The starting design was a 73-residue minibinder that laid its strands across helices and loops of its target, a putative L-PSP endoribonuclease from Pseudomonadota.

Target: MSKTIILIKDAPAPVGPYSQGVVMDGWVWTSGQVGLDPATGAMAGSDVAIQANQALRNIEAILRQGGSSLAQVVRVTVYLTNMDDFSAVNAVYANYFPNNFPARSCVEVSRLPLGALIEIDAMARSTRLPSY

Starting design: GSSEKLDLTVKRVGDLLLAFAKDEDGRPVLVATFRLKDKTFEARKPNGKKPSPVPPSEDEIKQIKEAFEKFLQ

Folding the sequences together gives this model.
């Protein structure tokens, strides 16, 4: 079964050989999202909380195009360059996942693209049938 | 014209103050941070609806700063 490619203006344009998200077999996978503002192409701010907020809005836009929503997310991975930022990230994250929490990993990495402090990806159930 | 009142909620997480305003669907969304240690302030337009960079108005910044000051009292 072939995958469906997600490409939208309400998430940062891809800058390499990847899709913003893909839909296959009733699942939506997003690419890792950093805090880029899709309107400007620039990082939304220097604080991890501002970057987390923008990354989650980018994920939400991608999921919506894939026939899904944040409520249908089953798995989230959070990448941080500094684990001390975890509490600030959680304070923002909780507004996007207020209940029925996805499974989640959080890991510290040496660096992220574009000097980002955080990157997030998500996997969600899709209720949309492919229309290609 | 006259300033519009933001419905702001402030939360402290360690060294960071976070200000939230509600979006069109009523979800609290982050609109500003203040880092107590180095006194760094950043803010974003509360609803984020414009595609180009749109900084918060001076009135919005004033309301956010007042909310942080009130929280710290």
């Amino acid at each position: 079964m072939s995958k469906t490619i997600i490409l939208i203006k309400d998430a940062p344009a891809p800058v390499g050989p990847y899709s913003q998200g893909v839909v296959m077999d009733g699942w939506v996978w997003t690419s890792g999202q950093v805090g880029l503002d899709p309107a400007t192409g620039a990082m939304a701010g220097s604080d991890v909380a501002i970057q987390a907020n923008q990354a989650l809005r980018n994920i939400e836009a991608i999921l919506r195009q894939g026939g899904s929503s944040l409520a249908q997310v089953v798995r989230v991975t959070v990448y941080l360059t500094n684990m001390d930022d975890f509490s600030a990230v959680n304070a923002v994250y909780a507004n996007y996942f207020p209940n029925n929490f996805p499974a989640r990993s959080c890991v510290e990495v040496s660096r992220l693209p574009l000097g980002a402090l955080i990157e997030i990806d998500a996997m969600a159930r899709s209720t949309r049938l492919p229309s290609y | 014209g006259s300033s519009e009142k933001l419905d702001l909620t402030v939360k402290r997480v360690g060294d960071l103050l976070l200000a939230f305003a509600k979006d069109e669907d009523g979800r609290p969304v982050l609109v500003a941070t203040f880092r107590l240690k180095d006194k760094t302030f950043e803010a974003r337009k509360p609803n984020g609806k414009k595609p180009s960079p749109v900084p918060p108005s001076e009135d919005e910044i004033k309301q956010i700063k007042e909310a942080f000051e009130k929280f710290l009292q």

On one side, binder F20, R27 and P28 gathered around target N95. In the middle, binder L30 rested on target A49, I50 and N53. On the other side, binder R35, E42 and R44 met the target loop running from A44 to D47. Every verdict on binding here comes from a predicted interface, so structures and outcomes alike are computed, not measured.

## Trial 1

We began with binder swaps V13Q and L18F. The valine sat against target S87 and A88, while the leucine grazed A49, A88 and A91. Predicted binding was far weaker, and we kept the starting design. No reliable pose emerged, so we can only suspect that the larger side chains crowded this surface.

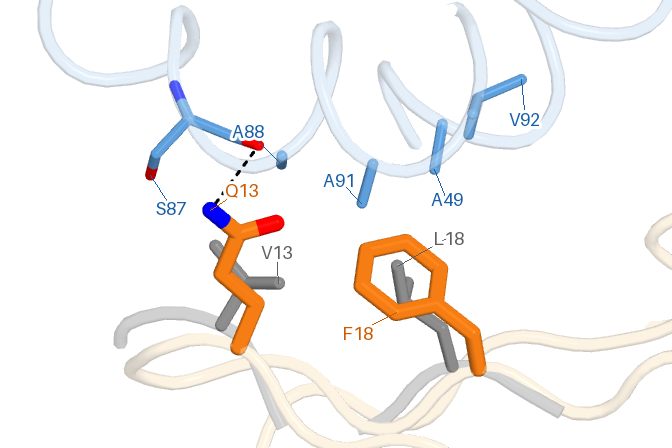
V13Q and L18F near target A49, S87, A88 and A91, with old side chains gray, new ones orange and target residues blue. The close-ups each come from a single predicted structure, whose polar contacts are dashed; the text goes by what most predictions agree on, which may be fewer bonds.

## Trial 2

Next came L16K and P53V. The leucine had brushed target D47, A49 and A88, and the proline lay on T40. The pair was predicted to be beneficial and became the running best. Binder K16 formed a salt bridge with target D47, which lost its hydrogen bond from binder T33, while the valine stayed on target T40. Charge pairing is a plausible reason, though neither swap was tried alone.

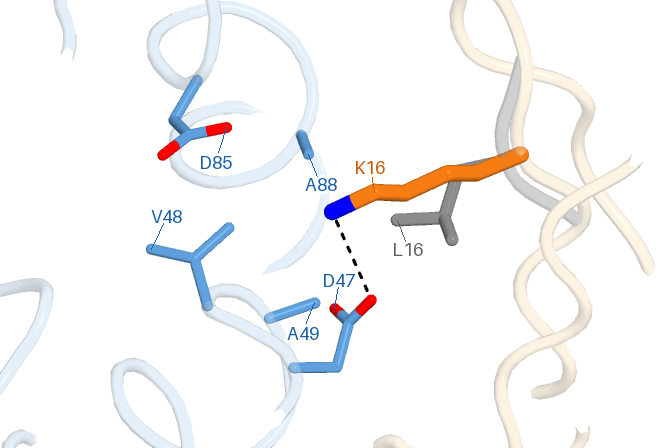
L16K beside target D47, A49 and A88.

## Trial 3

P46Y changed a loop proline that had no lasting contact with the target. Predicted affinity was higher, and we carried the swap forward. The tyrosine hydrogen-bonded to target N53 and Q54 and leaned on R57. Binder P51 also engaged target Q54 and R57, although binder R44 lost its salt bridge to target D37. The gain probably reflects a reseating of the whole loop.

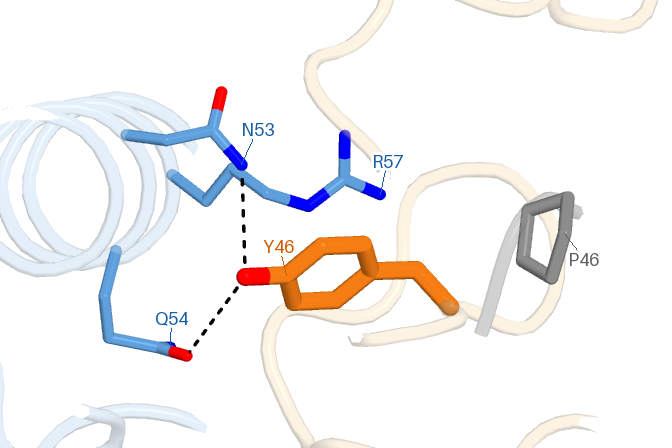
P46Y with target N53, Q54 and R57, the old binder overlaid on the new pose.

## Trial 4

Y46P and V53P restored the original prolines, replacing the tyrosine at target N53, Q54 and R57 and the valine now against D37. By the model, this design was far less likely to bind, and we set it aside. Binder P46 made no steady contact, P53 lay on target A39, and binder P51 lost its backbone hydrogen bond to target Q54. In this background, the loop apparently slipped.

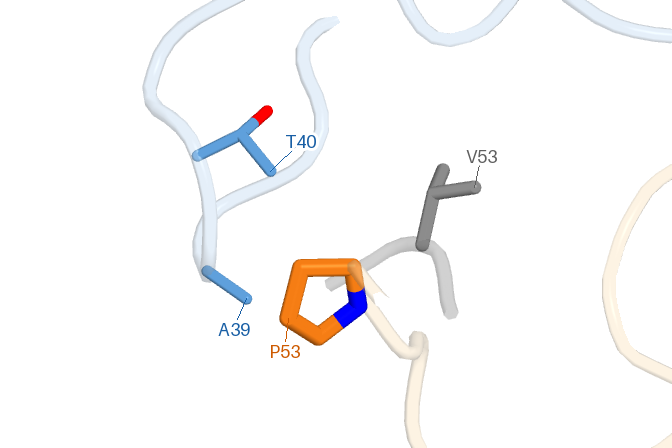
V53P near target A39 and T40, the old binder overlaid on the new pose.

## Trial 5

T33V and Y46F each took away a hydroxyl. The threonine touched target D47 and I50, and the tyrosine hydrogen-bonded to N53 and Q54. Predicted binding was weaker, so the running best stood. The valine kept the threonine's contacts, but the phenylalanine found no steady partner, and binder G48 and K50 lost backbone bonds to target R57. That points toward the loop swap without isolating it.

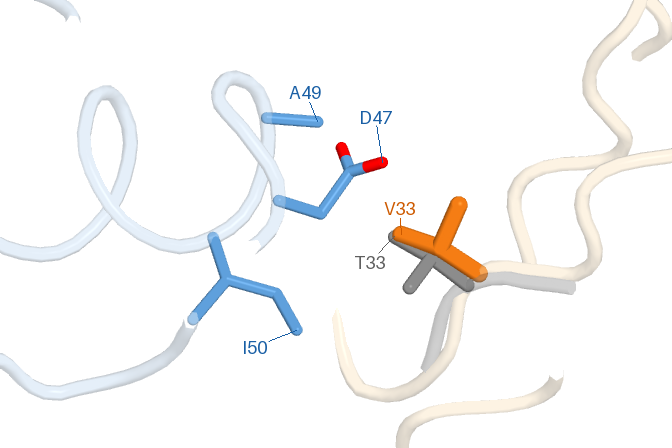
T33V against target D47, A49 and I50.

## Trial 6

We then tried R12Q and R35K. The first arginine had no stable target contact, and the second made a salt bridge with target D47. Together the swaps were predicted to be neutral, and neither was kept. Glutamine stayed out of the interface and lysine preserved the bridge, suggesting that either positive side chain could serve.

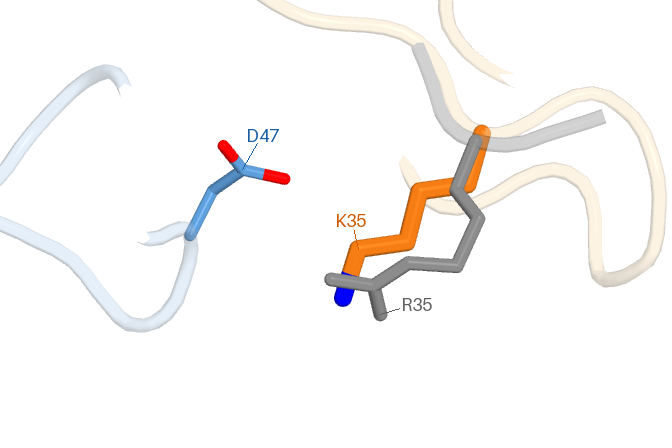
R35K next to target D47.

## Trial 7

R35K returned at the bridge to target D47, now with K45L, where the lysine had no regular partner on the target. Predicted affinity rose, and both swaps entered the running best. The bridge persisted, binder L30 reached target V92, and binder R44 settled against target A44. The new leucine made no steady contact itself, so any contribution from it was presumably indirect.

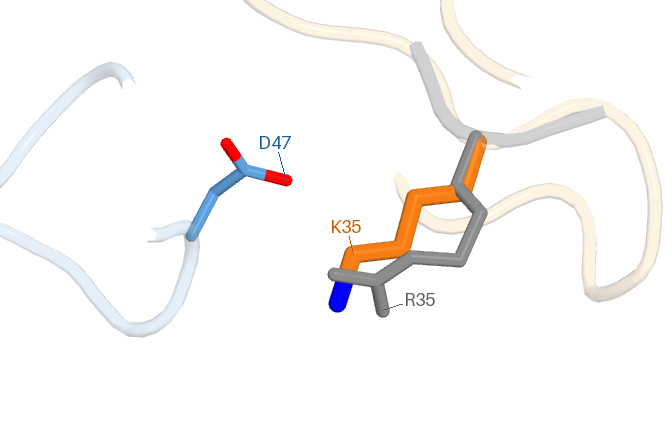
The R35K swap and target D47.

## Trial 8

S52A replaced a loop serine that only skimmed target D37, P38 and A39. Predicted binding was essentially unchanged, and we kept serine. Alanine skimmed the same residues, with some packing shifts elsewhere, so the hydroxyl seems to have added little.

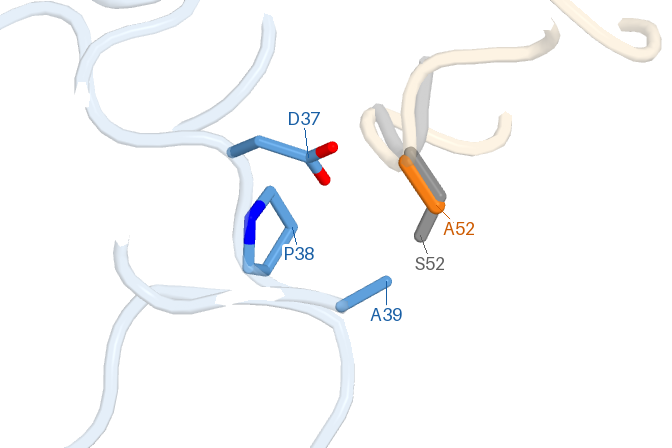
S52A alongside target D37, P38 and A39.

## Trial 9

Now consider V13T and E42H. The valine rested on target S87 and A88. The glutamate lay against target G45, S46 and I50, hydrogen-bonding to the S46 side chain and the backbone of S46 and D47. The pair was predicted to be strongly deleterious and was dropped. Threonine gained a hydrogen bond to target S87, and histidine kept one to S46 but lost the backbone bonds. A carboxylate accepts bonds from backbone amides well, which may explain part of the loss.

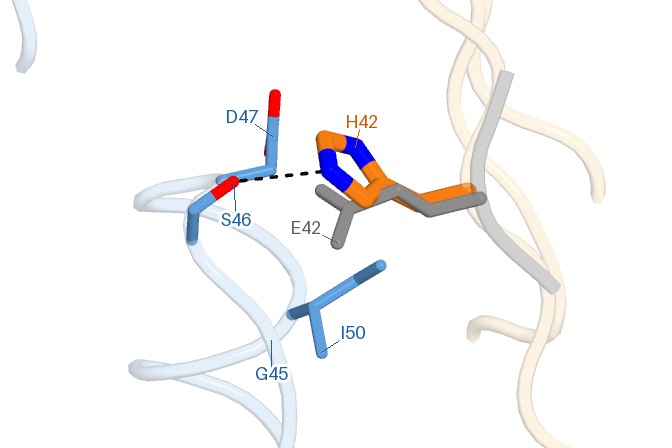
E42H among target G45, S46, D47 and I50.

## Trial 10

E42R changed that same glutamate, and P51V changed a proline nestled among target D10, P38, R57 and A61. Predicted affinity was much lower, and the running best stayed. Arginine retained only packing against target I50, whereas valine kept most of the proline's contacts, including its backbone bond to Q54. Losing the glutamate's hydrogen bonds looks the likelier cause, though the loop may also have loosened.

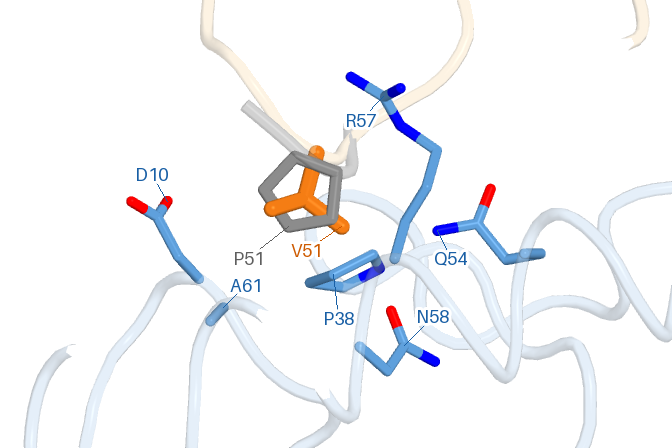
P51V among target D10, P38, Q54, R57 and N58.

## Trial 11

Y46S, on its own, shortened the side chain that reached target N53, Q54 and R57. The swap was predicted to be deleterious, so tyrosine remained. Serine scarcely met target R57 and lost the hydrogen bonds. A hydroxyl so close to the backbone probably could not span the gap.

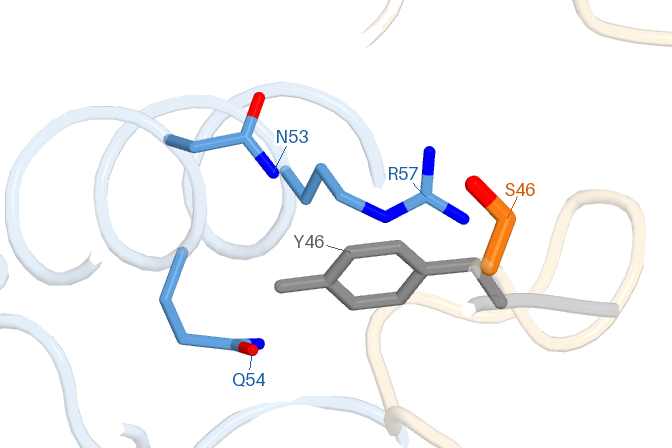
Y46S facing target N53, Q54 and R57.

## Trial 12

R27M came with P51R. The arginine had a salt bridge to target E60 and lay along N95 and Y96, while the proline sat among D10, P38, R57 and A61. Predicted binding weakened sharply, and we kept neither. Methionine preserved the packing but not the bridge. Binder R51 lost the proline's contacts and brought its positive charge near target R64, so both swaps may have cost something.

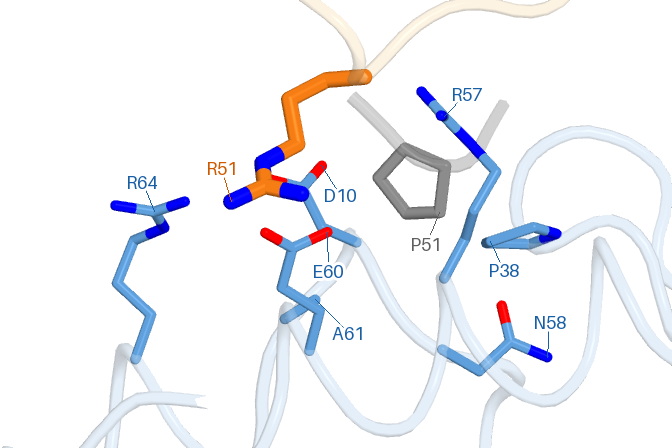
P51R near target D10, P38, R57, A61 and R64.

## Trial 13

R27Q and R44E each removed an arginine. The first touched target E60, N95 and Y96, close to the like charge of R57. The second lay on target A44 and I50, bonding to the A44 backbone. The model made this design less likely to bind, and it was discarded. Glutamine held no lasting contact, and glutamate kept only target I50. Extra negative charge probably also suited this acidic stretch of the target poorly.

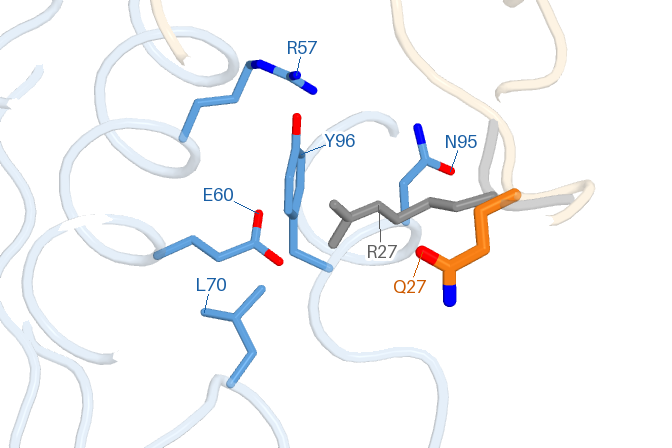
R27Q with target R57, E60, N95 and Y96.

## Trial 14

Y46P and V53P came up again, now in a binder carrying K35 and L45. The tyrosine still engaged target N53, Q54 and R57, and the valine touched D37 and bonded to it through the backbone. This time the pair was predicted to be neutral, leaving the running best in place. The prolines grazed target R57 and rested on D37, respectively, while binder S52 gained hydrogen bonds to target D37 and the A39 backbone. Those bonds may have compensated, and unlike in trial 4, binder P51 held on to target Q54.

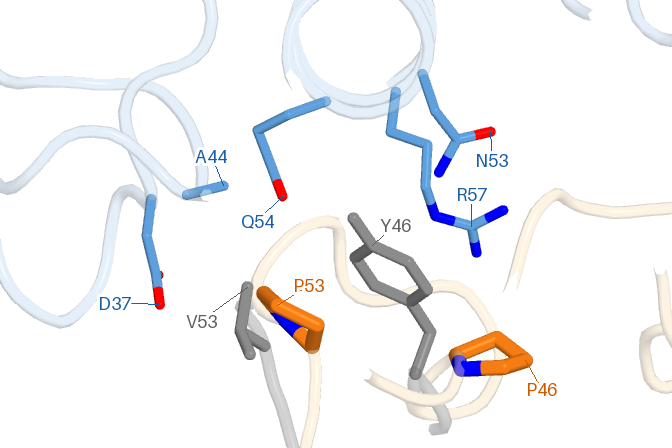
V53P and Y46P near target D37, N53, Q54 and R57.

## Trial 15

F20D and Y46N replaced aromatic rings, one on target N95 and the other at N53, Q54 and R57. Predicted affinity fell steeply, and the pair was dropped. Asparagine still hydrogen-bonded, to target N53 and Y96, but aspartate hardly reached N95. That target residue also lost its packing with binder R27 and its backbone bond with binder P28. Despite new contacts nearby, disturbing this patch may have been costly.

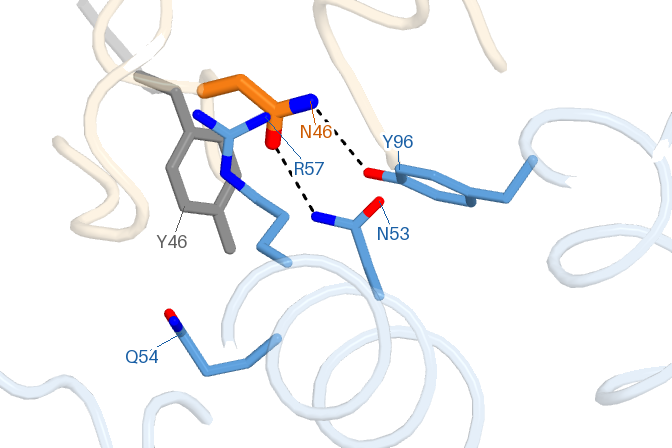
Y46N among target N53, Q54, R57 and Y96.

## Trial 16

F20L and P51L put leucines in place of the phenylalanine on target N95 and the proline among D10, P38, R57 and A61. The design was much less likely to bind, by the model, and went no further. Binder L20 only brushed target N95, which again lost its bond to binder P28. Binder L51 kept just target D10 and A61. Shape, it seems, mattered beyond hydrophobicity at one or both sites.

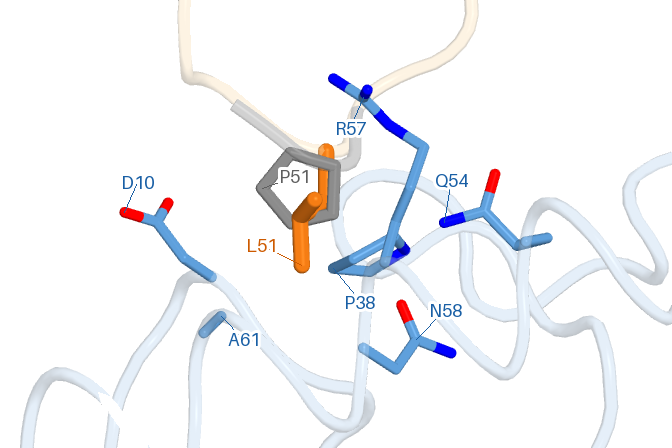
P51L beside target D10, P38, Q54, R57 and A61.

## Trial 17

K35R put arginine back at the salt bridge with target D47. Predicted affinity was about the same, and lysine stayed. The bridge survived, so the two residues look interchangeable here. By inference, the gain in trial 7 came from K45L, though no direct contact explains it.

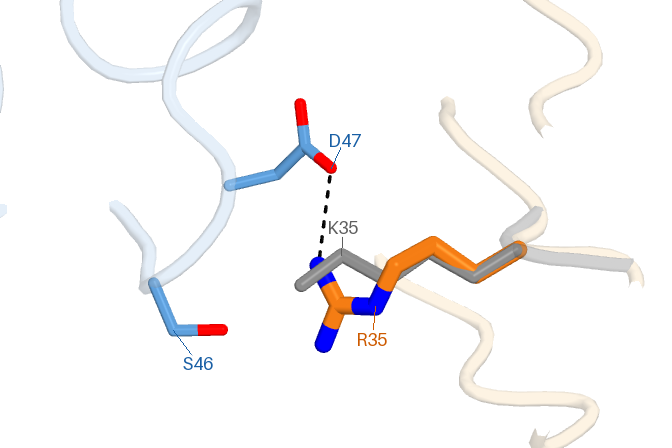
K35R next to target S46 and D47.

## Trial 18

P51G removed the ring lying among target D10, P38, R57 and A61. Predicted binding was weaker, and we kept proline. Glycine retained the backbone bond to target Q54 but none of the packing, and binder Y46 lost its own bond to that glutamine. Proline likely supplied both a snug fit and a stiffer loop.

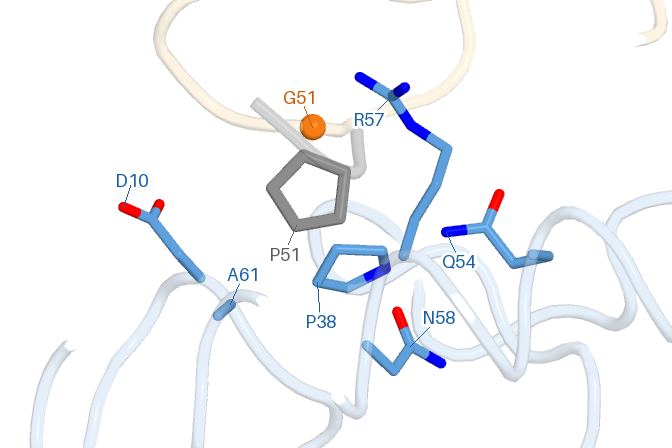
P51G with target D10, P38, Q54, R57 and A61.

## What the predictions favor

The overall best was the design from trial 7, carrying L16K, R35K, K45L, P46Y and P53V. Its interface was modelled with confidence, and its predicted binding was far stronger than at the start.

Final design: GSSEKLDLTVKRVGDKLLAFAKDEDGRPVLVATFKLKDKTFEARLYNGKKPSVVPPSEDEIKQIKEAFEKFLQ

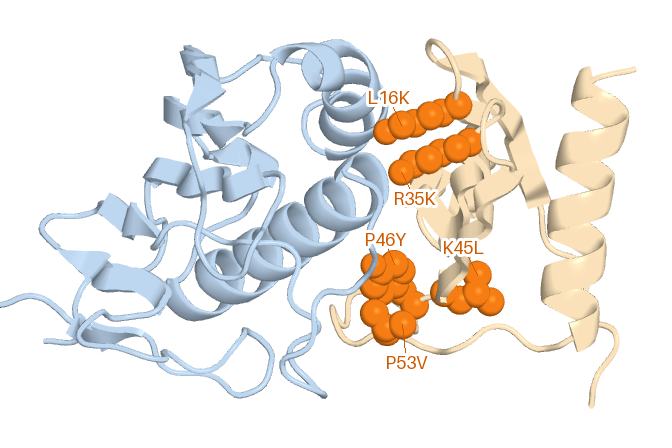
The final complex, with the target pale blue, the binder pale orange and side chains changed from the start as orange spheres.

So what did this target want? Around target D47, the predictions favored positive partners: lysine at binder position 16, and lysine or arginine at 35. Beside them, they favored binder E42 and R44 hydrogen-bonding to the target loop's backbone. Along the target helices, the best design kept a small V13 and a hydrophobic L30, with an aromatic F20 and the P28 backbone at target N95, and binder R27 bridging to target E60. Much of this rests on paired swaps, and binder P28 and L30 were never varied.

In the binder's loop, single swaps supported proline at 51 and tyrosine at 46, facing target Q54 and R57, although one proline-rich variant did as well without the tyrosine. Leucine at binder position 45 seemed to help indirectly. The predictions argued against adding bulk at binder positions 13 and 18 together, giving up the carboxylate at 42, stripping the arginines from 27 and 44, or replacing the rings at 20 and 51.